# Side-chain changes in a nanobody against a VapC toxin

The target is a bacterial VapC family toxin of a type II toxin-antitoxin system.

Target sequence: MRLLLDTHVYLWVRADSDRLPLRFREAIADPRNMKFISSLSTAEIAVKRAVGKLDFDGPMHRPLVELGFDELSFSHEHARVLDSLPLKHRDPFDRMLIAQAIAEGLTLVTVDAKFSQYDVSLLPSV

Starting nanobody, numbered sequentially rather than by an antibody scheme: QLQLVESGGGLVQAGGSLRLSCTASGRVNTMGWFRQGPGKEREFVALIFKTLKITYYADSVKGRFTISRDNAKNTLYLQMNSLKSEDTAVYYCAAERSDEEGLSYTMYWGKGTRVTVSS

Predicted complex (target, then binder):
């Protein structure tokens, strides 16, 4: 599988959180899976820190590269897919991640039920 | 409140070695070391995950420093080898603690331990 983490799952992996579902941990640990971290998640964390919603002062995505994650930048082509994406909810970072996953043929790793409203591949959490 | 207590700082000659320790008073997630040299901003040195057994180093210390962790003692270590004068700094233990939901993260800092590398 070609996996893309949402920002929540990224933070759970980064913090080694007990909240990370076992199925997600197993899929991330499986060397047969390609695993991606988006620059959109880095941007979302920066926005949350600026408004005081997140107190985080360590290296961002670089430690996850040591776990075998590949970096993924948001492109103009991804923005074109976003432009045609139905408005099912209002979180702009979520919608940008969904557009990126569709454009790149990736499977999103998320526990947010709102993502199931879109025509995008999702990893089952159970 | 979570407390981080560093020890092991001191004066050492260039090319020498030193081992720092940091004990946490409660549960922590990721732990790491930062340092602040004279007239410089605080900079990242190394971090270690609790269970993923991943370490990450700043380029300036890679190959010379080794971070390790004893989860049973709730203690973080930094083995510093081949010390250089530019390694002279106050070294700070740092730890992340998430809330129950994993949505909010707080960084905690120790008071620091001074390392002086002389020629």
């Amino acid at each position: 599988m070609r996996l893309l983490l949402d920002t929540h799952v990224y933070l759970w992996v980064r913090a080694d959180s007990d909240r990370l579902p076992l199925r997600f941990r197993e899929a991330i640990a499986d060397p047969r899976n390609m695993k991606f971290i988006s620059s959109l998640s880095t941007a979302e964390i920066a926005v949350k820190r600026a408004v005081g919603k997140l107190d985080f002062d360590g290296p961002m995505h670089r430690p996850l590269v040591e776990l075998g994650f590949d970096e993924l930048s948001f492109s103009h082509e991804h923005a074109r897919v976003l432009d045609s994406l139905p408005l099912k909810h209002r979180d702009p970072f979520d919608r940008m991640l969904i557009a990126q996953a569709i454009a790149e043929g990736l499977t999103l790793v998320t526990v947010d039920a709102k993502f199931s409203q879109y025509d995008v591949s999702l990893l089952p959490s159970v | 409140q979570l407390q981080l207590v560093e020890s092991g700082g001191g004066l050492v000659q260039a090319g020498g070695s030193l081992r720092l320790s940091c004990t946490a008073s409660g549960r922590v997630n990721t732990m790491g070391w930062f340092r602040q040299g004279p007239g410089k901003e605080r900079e990242f040195v190394a971090l270690i995950f609790k269970t993923l057994k991943i370490t990450y180093y700043a380029d300036s210390v890679k190959g010379r420093f080794t971070i390790s962790r004893d989860n049973a003692k709730n203690t973080l270590y930094l083995q510093m080898n081949s010390l250089k004068s530019e390694d002279t700094a106050v070294y700070y233990c740092a730890a992340e603690r998430s809330d129950e939901e994993g949505l909010s993260y707080t960084m905690y800092w120790g008071k620091g331990t001074r390392v002086t590398v002389s020629s």

All structures and binding outcomes described here are computed, not measured.

## 1. Thr30Asp

The prediction for Thr30Asp is severely impaired binding relative to the starting design, the initial baseline. Binder Thr30 only grazes target Arg14 and Ala15, and the mutant cannot be placed reliably on the target. No new contacts can be read, but the site may tolerate a carboxylate poorly, despite the nearby arginine. Thr30 stays.

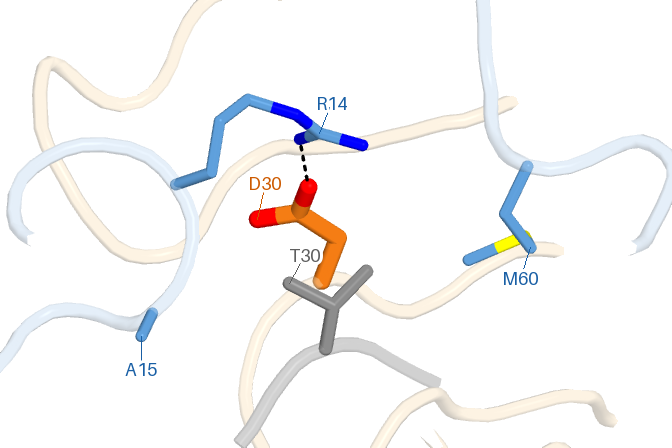
Thr30Asp near target Arg14, Ala15 and Met60, with the old side chain gray, the new one orange and target residues blue. Each close-up shows one of several predicted models, with close polar atoms joined by dashes; the text counts only contacts that most of the models share.

## 2. Glu96Tyr

The binder is altered by Glu96Tyr, and its predicted grip tightens greatly. The glutamate forms a salt bridge with target Arg14 and rests against target Phe56. The tyrosine instead lies against Arg14 and hydrogen-bonds to the backbone of target Asp57. Binder Asn29 and Thr30 also gain contacts with target Asp16 and Ala15, respectively.

A salt bridge must repay the cost of stripping water from its charges, and a neutral ring with a polar tip probably fills this site more cheaply. The mutant becomes the baseline.

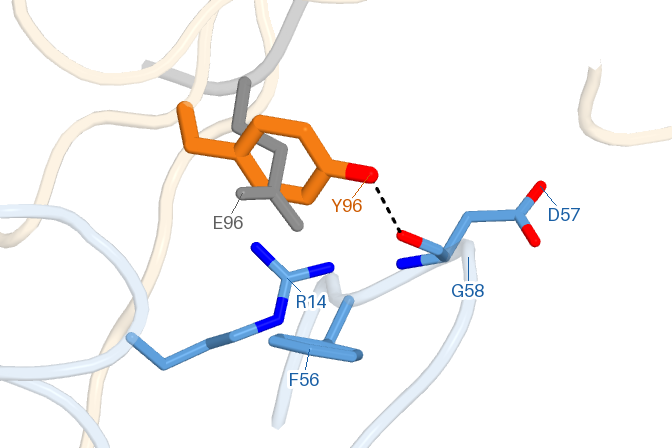
Glu96Tyr with target Arg14, Phe56, Asp57 and Gly58.

## 3. Leu52Phe

The Leu52Phe mutant has higher predicted affinity than the baseline. Leucine reaches only target Leu67, whereas phenylalanine also meets target Val13, Asp16, Leu20, Arg25 and Ile28. The larger ring appears to fill a mostly hydrophobic pocket. Elsewhere, binder Tyr56 loses a hydrogen bond to target Arg62, and binder Leu103 leaves target His8. Phe52 is carried forward.

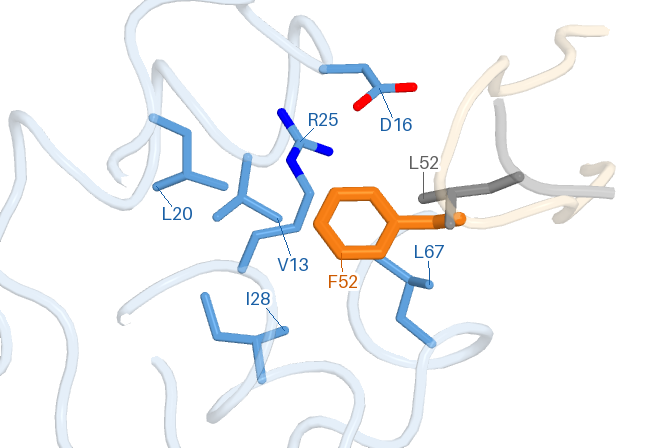
Leu52Phe with target Val13, Asp16, Leu20, Arg25, Ile28 and Leu67.

## 4. Ser104Tyr

If Ser104Tyr is engineered into this binder, the target is expected to find it an essentially unchanged partner. Serine skims target Lys53 and Leu54, and tyrosine settles against Lys53. Leaning on a flexible lysine probably offers little stabilization. The baseline keeps Ser104.

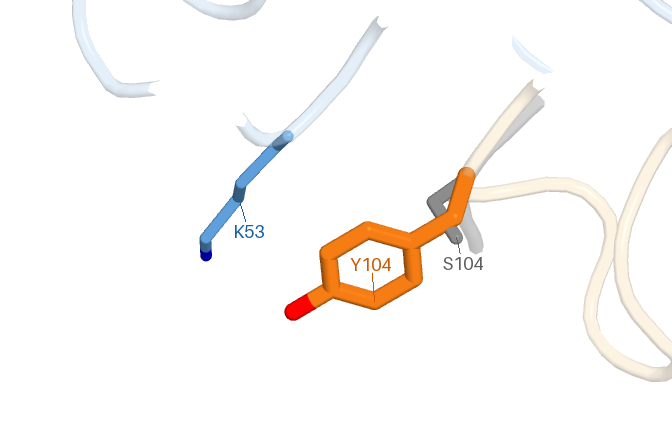
Ser104Tyr beside target Lys53.

## 5. Met107Val

Met107Val pushes predicted binding downward. Methionine lies against target Phe56 and Asp57, while the shorter, branched valine holds no lasting contact with the target. The binder shifts, its Phe34 loses target Asp57, and its Thr30 trades contacts with target Ala15 for bonds to Asp16. Position 107 seems to need reach as well as hydrophobicity, and Met107 is retained.

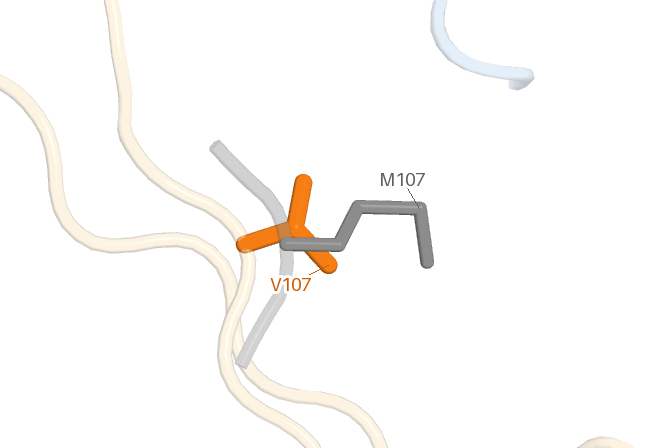
Met107Val, with the old binder laid onto the new pose and no target residue close enough to draw.

## 6. Tyr105Gln

After Tyr105Gln, modelled binding is reduced. Tyrosine nestles against target Leu11, Ala15 and Leu54 and hydrogen-bonds to the backbone of target Trp12. Glutamine preserves only the Ala15 contact and an existing backbone-to-backbone hydrogen bond with target Asp55, and the pose moves. A flexible amide apparently cannot replace the ring's broad nonpolar face. Tyr105 remains.

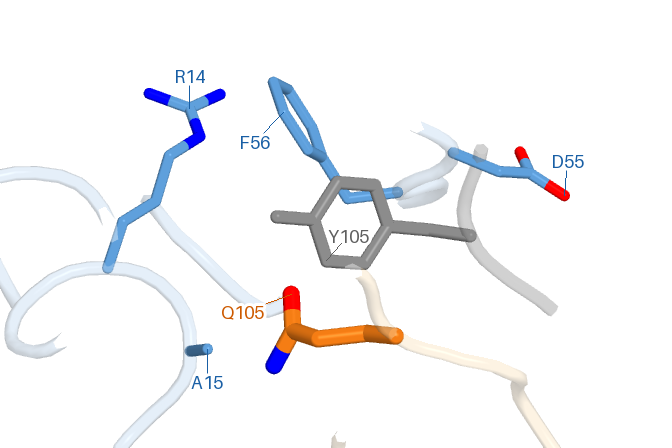
Tyr105Gln with target Arg14, Ala15, Asp55 and Phe56, the old binder superimposed on the new pose.

## 7. Phe49Asn

The computed result for Phe49Asn is impaired binding. Phenylalanine spans target Arg14, Asp16 and Pro63, but asparagine touches only Asp16. The ring's likely value is that it bridges two separate stretches of the target chain, which a small polar group cannot do. The baseline keeps Phe49.

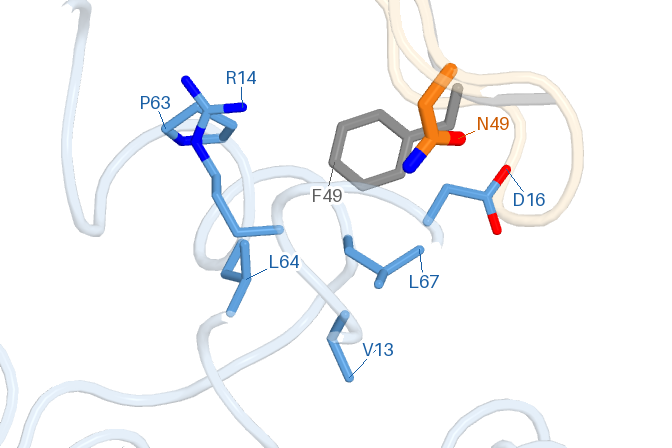
Phe49Asn with target Val13, Arg14, Asp16, Pro63, Leu64 and Leu67.

## 8. Ile54Tyr + Ser104Phe

With Ile54Tyr + Ser104Phe, the binder's predicted grip loosens. Binder Tyr54 keeps isoleucine's contacts with target Glu66 and Leu67 and adds a hydrogen bond to Glu66, while binder Phe104 leans on target Lys53. However, binder Phe52 loses touch with target Leu20 and Arg25.

Added bulk may disturb the seating of Phe52. The earlier tolerance of tyrosine at 104 casts suspicion on position 54, but neither mutation is tested alone. Neither is kept.

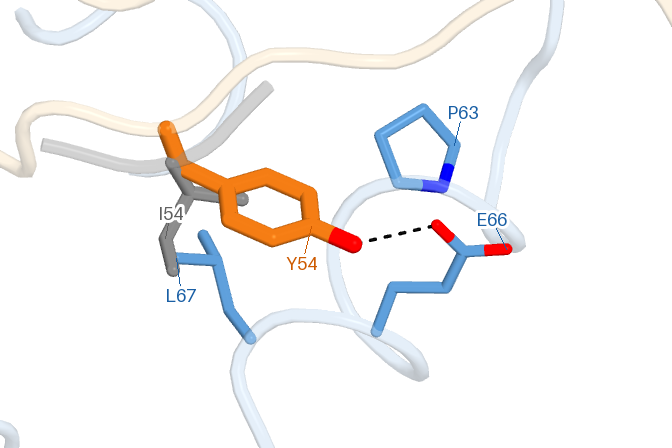
The Ile54Tyr mutation with target Pro63, Glu66 and Leu67.

## 9. Ser98Val + Glu100Tyr

For Ser98Val + Glu100Tyr, computed affinity is higher than the baseline's. Binder Ser98 merely brushes target Trp12, Ser17 and Arg19, whereas valine sits against Trp12 and Ser17. Binder position 100 hydrogen-bonds through its backbone to target Arg19 with either side chain. Binder Phe52 gains a backbone hydrogen bond to target Asp16, though it loses target Leu20.

Nonpolar contact with the tryptophan is a plausible contributor, but the credit cannot be divided between the mutations. Both enter the baseline.

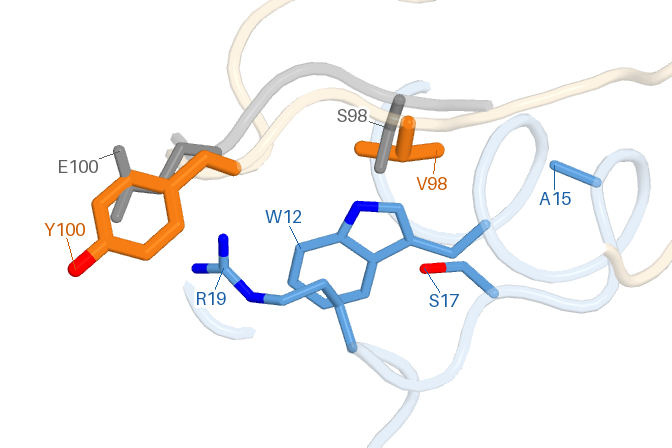
Ser98Val + Glu100Tyr with target Trp12, Ala15, Ser17 and Arg19.

## 10. Tyr96Glu

If Tyr96Glu is introduced, the binder becomes a looser partner in the model. Glutamate restores the salt bridge with target Arg14, but gives up the ring's packing against target Arg14, Ala15 and Phe56 and its hydrogen bond to the target Asp57 backbone. The reversal supports the inference that filling this site matters more than pairing charges. Tyr96 stays.

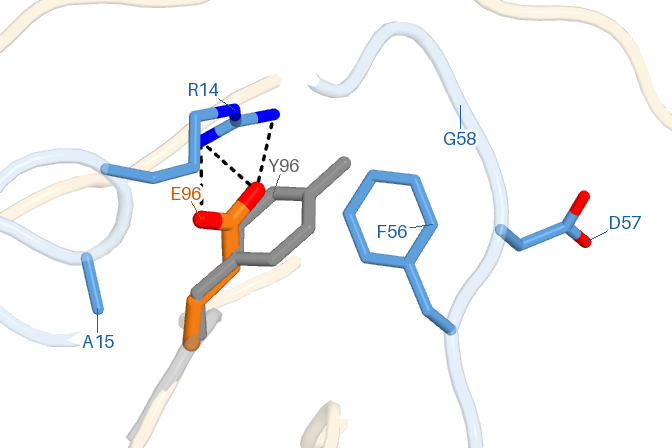
Tyr96Glu with target Arg14, Ala15, Phe56, Asp57 and Gly58.

## 11. Lys50Asp

Lys50Asp moves expected binding downward. Both residues hydrogen-bond to target Asp16 through their backbone, so the direct contact does not explain the result. Binder Thr30 does lose hydrogen bonds to the backbone of target Arg14 and Ala15, which suggests an indirect effect. Lys50 is retained.

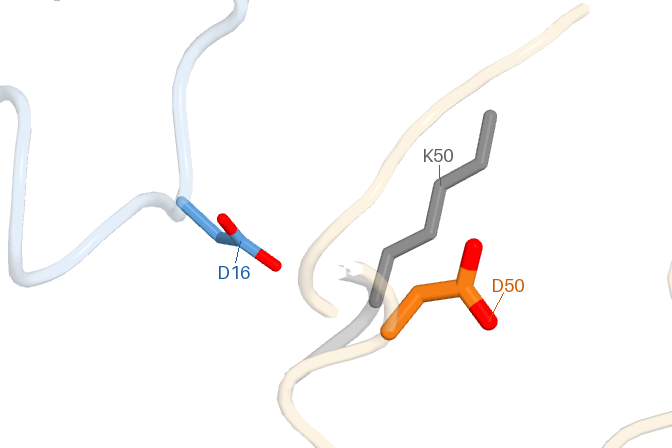
Lys50Asp beside target Asp16.

## 12. Tyr105Arg

Predicted binding after Tyr105Arg is sharply reduced. Tyrosine covers target Leu11, Ala15, Leu54 and Phe56. Of these, arginine touches only Phe56, although it hydrogen-bonds to the backbone of target Asp55. The binder repositions, and its Asn29 and Thr30 lose contacts along target Arg14 to Asp16. As with glutamine, a flexible polar chain seems ill suited to this hydrophobic patch, and burying a charge may add to the penalty. Tyr105 is kept.

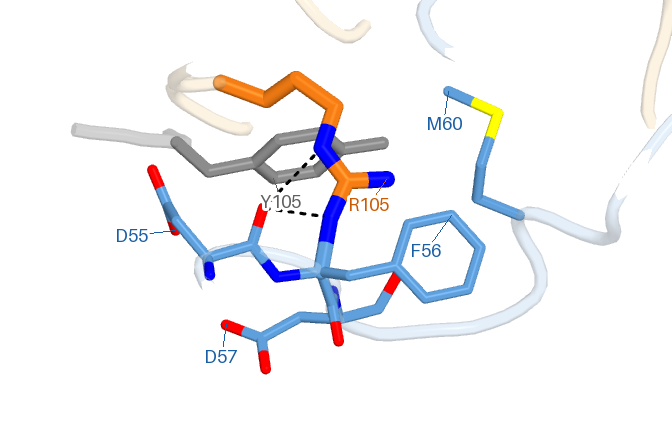
Tyr105Arg with target Asp55, Phe56, Asp57 and Met60, the old binder overlaid on the new pose.

## 13. Ile54Gly

The model's output for Ile54Gly is improved binding. Isoleucine presses on target Glu66 and Leu67, while glycine scarcely reaches Leu67. Binder Phe52, however, picks up target Leu20 and Ile28, and binder Phe44 meets target Gly58, although some hydrogen bonds elsewhere disappear.

Removing the side chain may give the loop the room or flexibility to seat Phe52 more fully. That would fit the loss of Phe52 contacts in the double mutant carrying Tyr54. Gly54 joins the baseline.

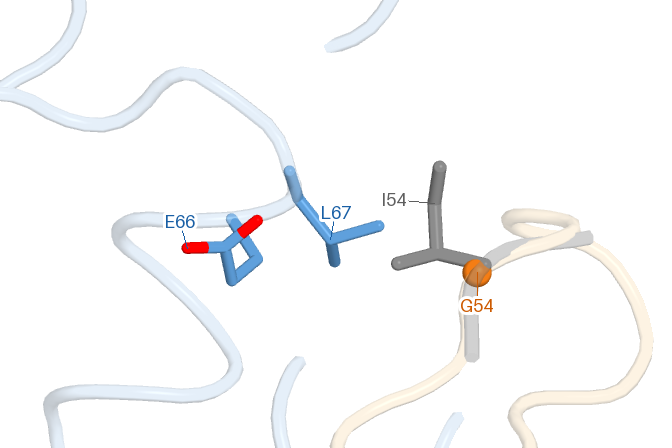
Ile54Gly with target Glu66 and Leu67.

## 14. Asn29Gly

Asn29Gly leaves the binder's predicted grip about as it was. Asparagine rests on target Asp16 and hydrogen-bonds to its backbone, while glycine makes only glancing contact with target Ala15 and Asp16. New hydrogen bonds from binder Thr51 to target Asp16 and Arg25 may compensate. The baseline keeps Asn29.

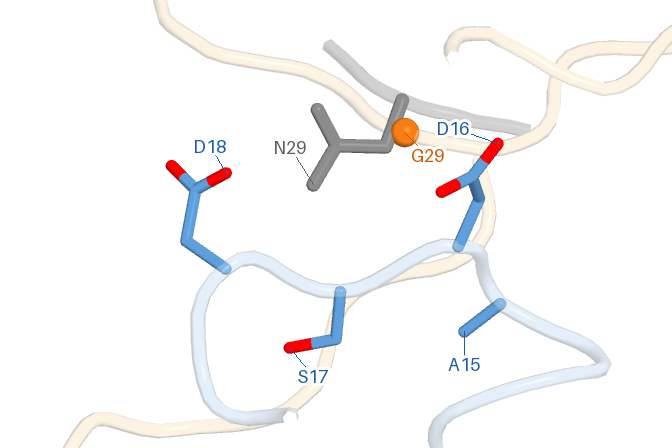
Asn29Gly with target Ala15, Asp16, Ser17 and Asp18.

## 15. Lys50Asp

On the baseline that now carries Gly54, Lys50Asp gives similar predicted affinity. The backbone hydrogen bond to target Asp16 persists, and binder Thr51 exchanges packing against target Arg25 for hydrogen bonds to Arg25 and Asp16. This time binder Thr30 keeps its bonds, which may be why the earlier penalty is absent. A mutation's effect can thus depend on its background. Lys50 stays.

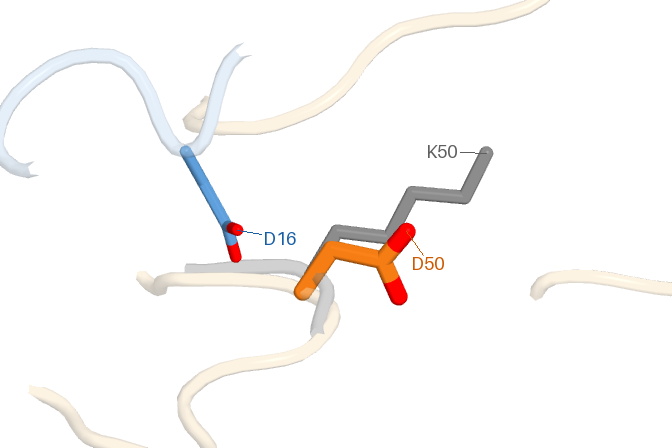
Lys50Asp with target Asp16.

## What the target asks of a binder

The best design carries Leu52Phe + Ile54Gly + Glu96Tyr + Ser98Val + Glu100Tyr. Its interface is modelled with confidence, and it is predicted to bind far better than the starting nanobody.

Final sequence: QLQLVESGGGLVQAGGSLRLSCTASGRVNTMGWFRQGPGKEREFVALIFKTFKGTYYADSVKGRFTISRDNAKNTLYLQMNSLKSEDTAVYYCAAYRVDYEGLSYTMYWGKGTRVTVSS

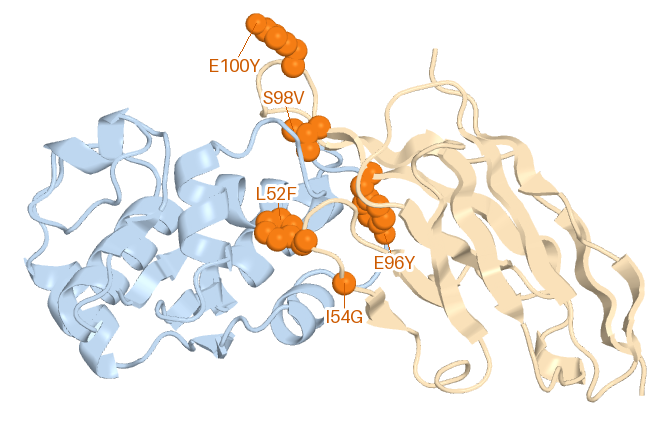
The whole final complex, with the target pale blue, the binder pale orange and side chains that differ from the start as orange spheres.

The predictions favor an interface carried by aromatic side chains. Binder Phe52 occupies the pocket around target Val13, Leu20, Ile28 and Leu67, and binder Phe49 bridges target Arg14 and Pro63. Binder Tyr96 lies against target Arg14 while bonding to the Asp57 backbone, and binder Tyr105 covers target Leu11, Leu54 and Phe56.

Around these rings, the predictions favor a long nonpolar side chain at binder position 107, threonine at 30 to bond with the target backbone, glycine at 54, and Val98 together with Tyr100. They disfavor a charge at 30, 96 or 105, an amide in place of the ring at 49 or 105, a shorter side chain at 107, and probably bulk at 54. An extra contact, such as that of tyrosine at 104, appears to matter less than keeping the central rings well seated.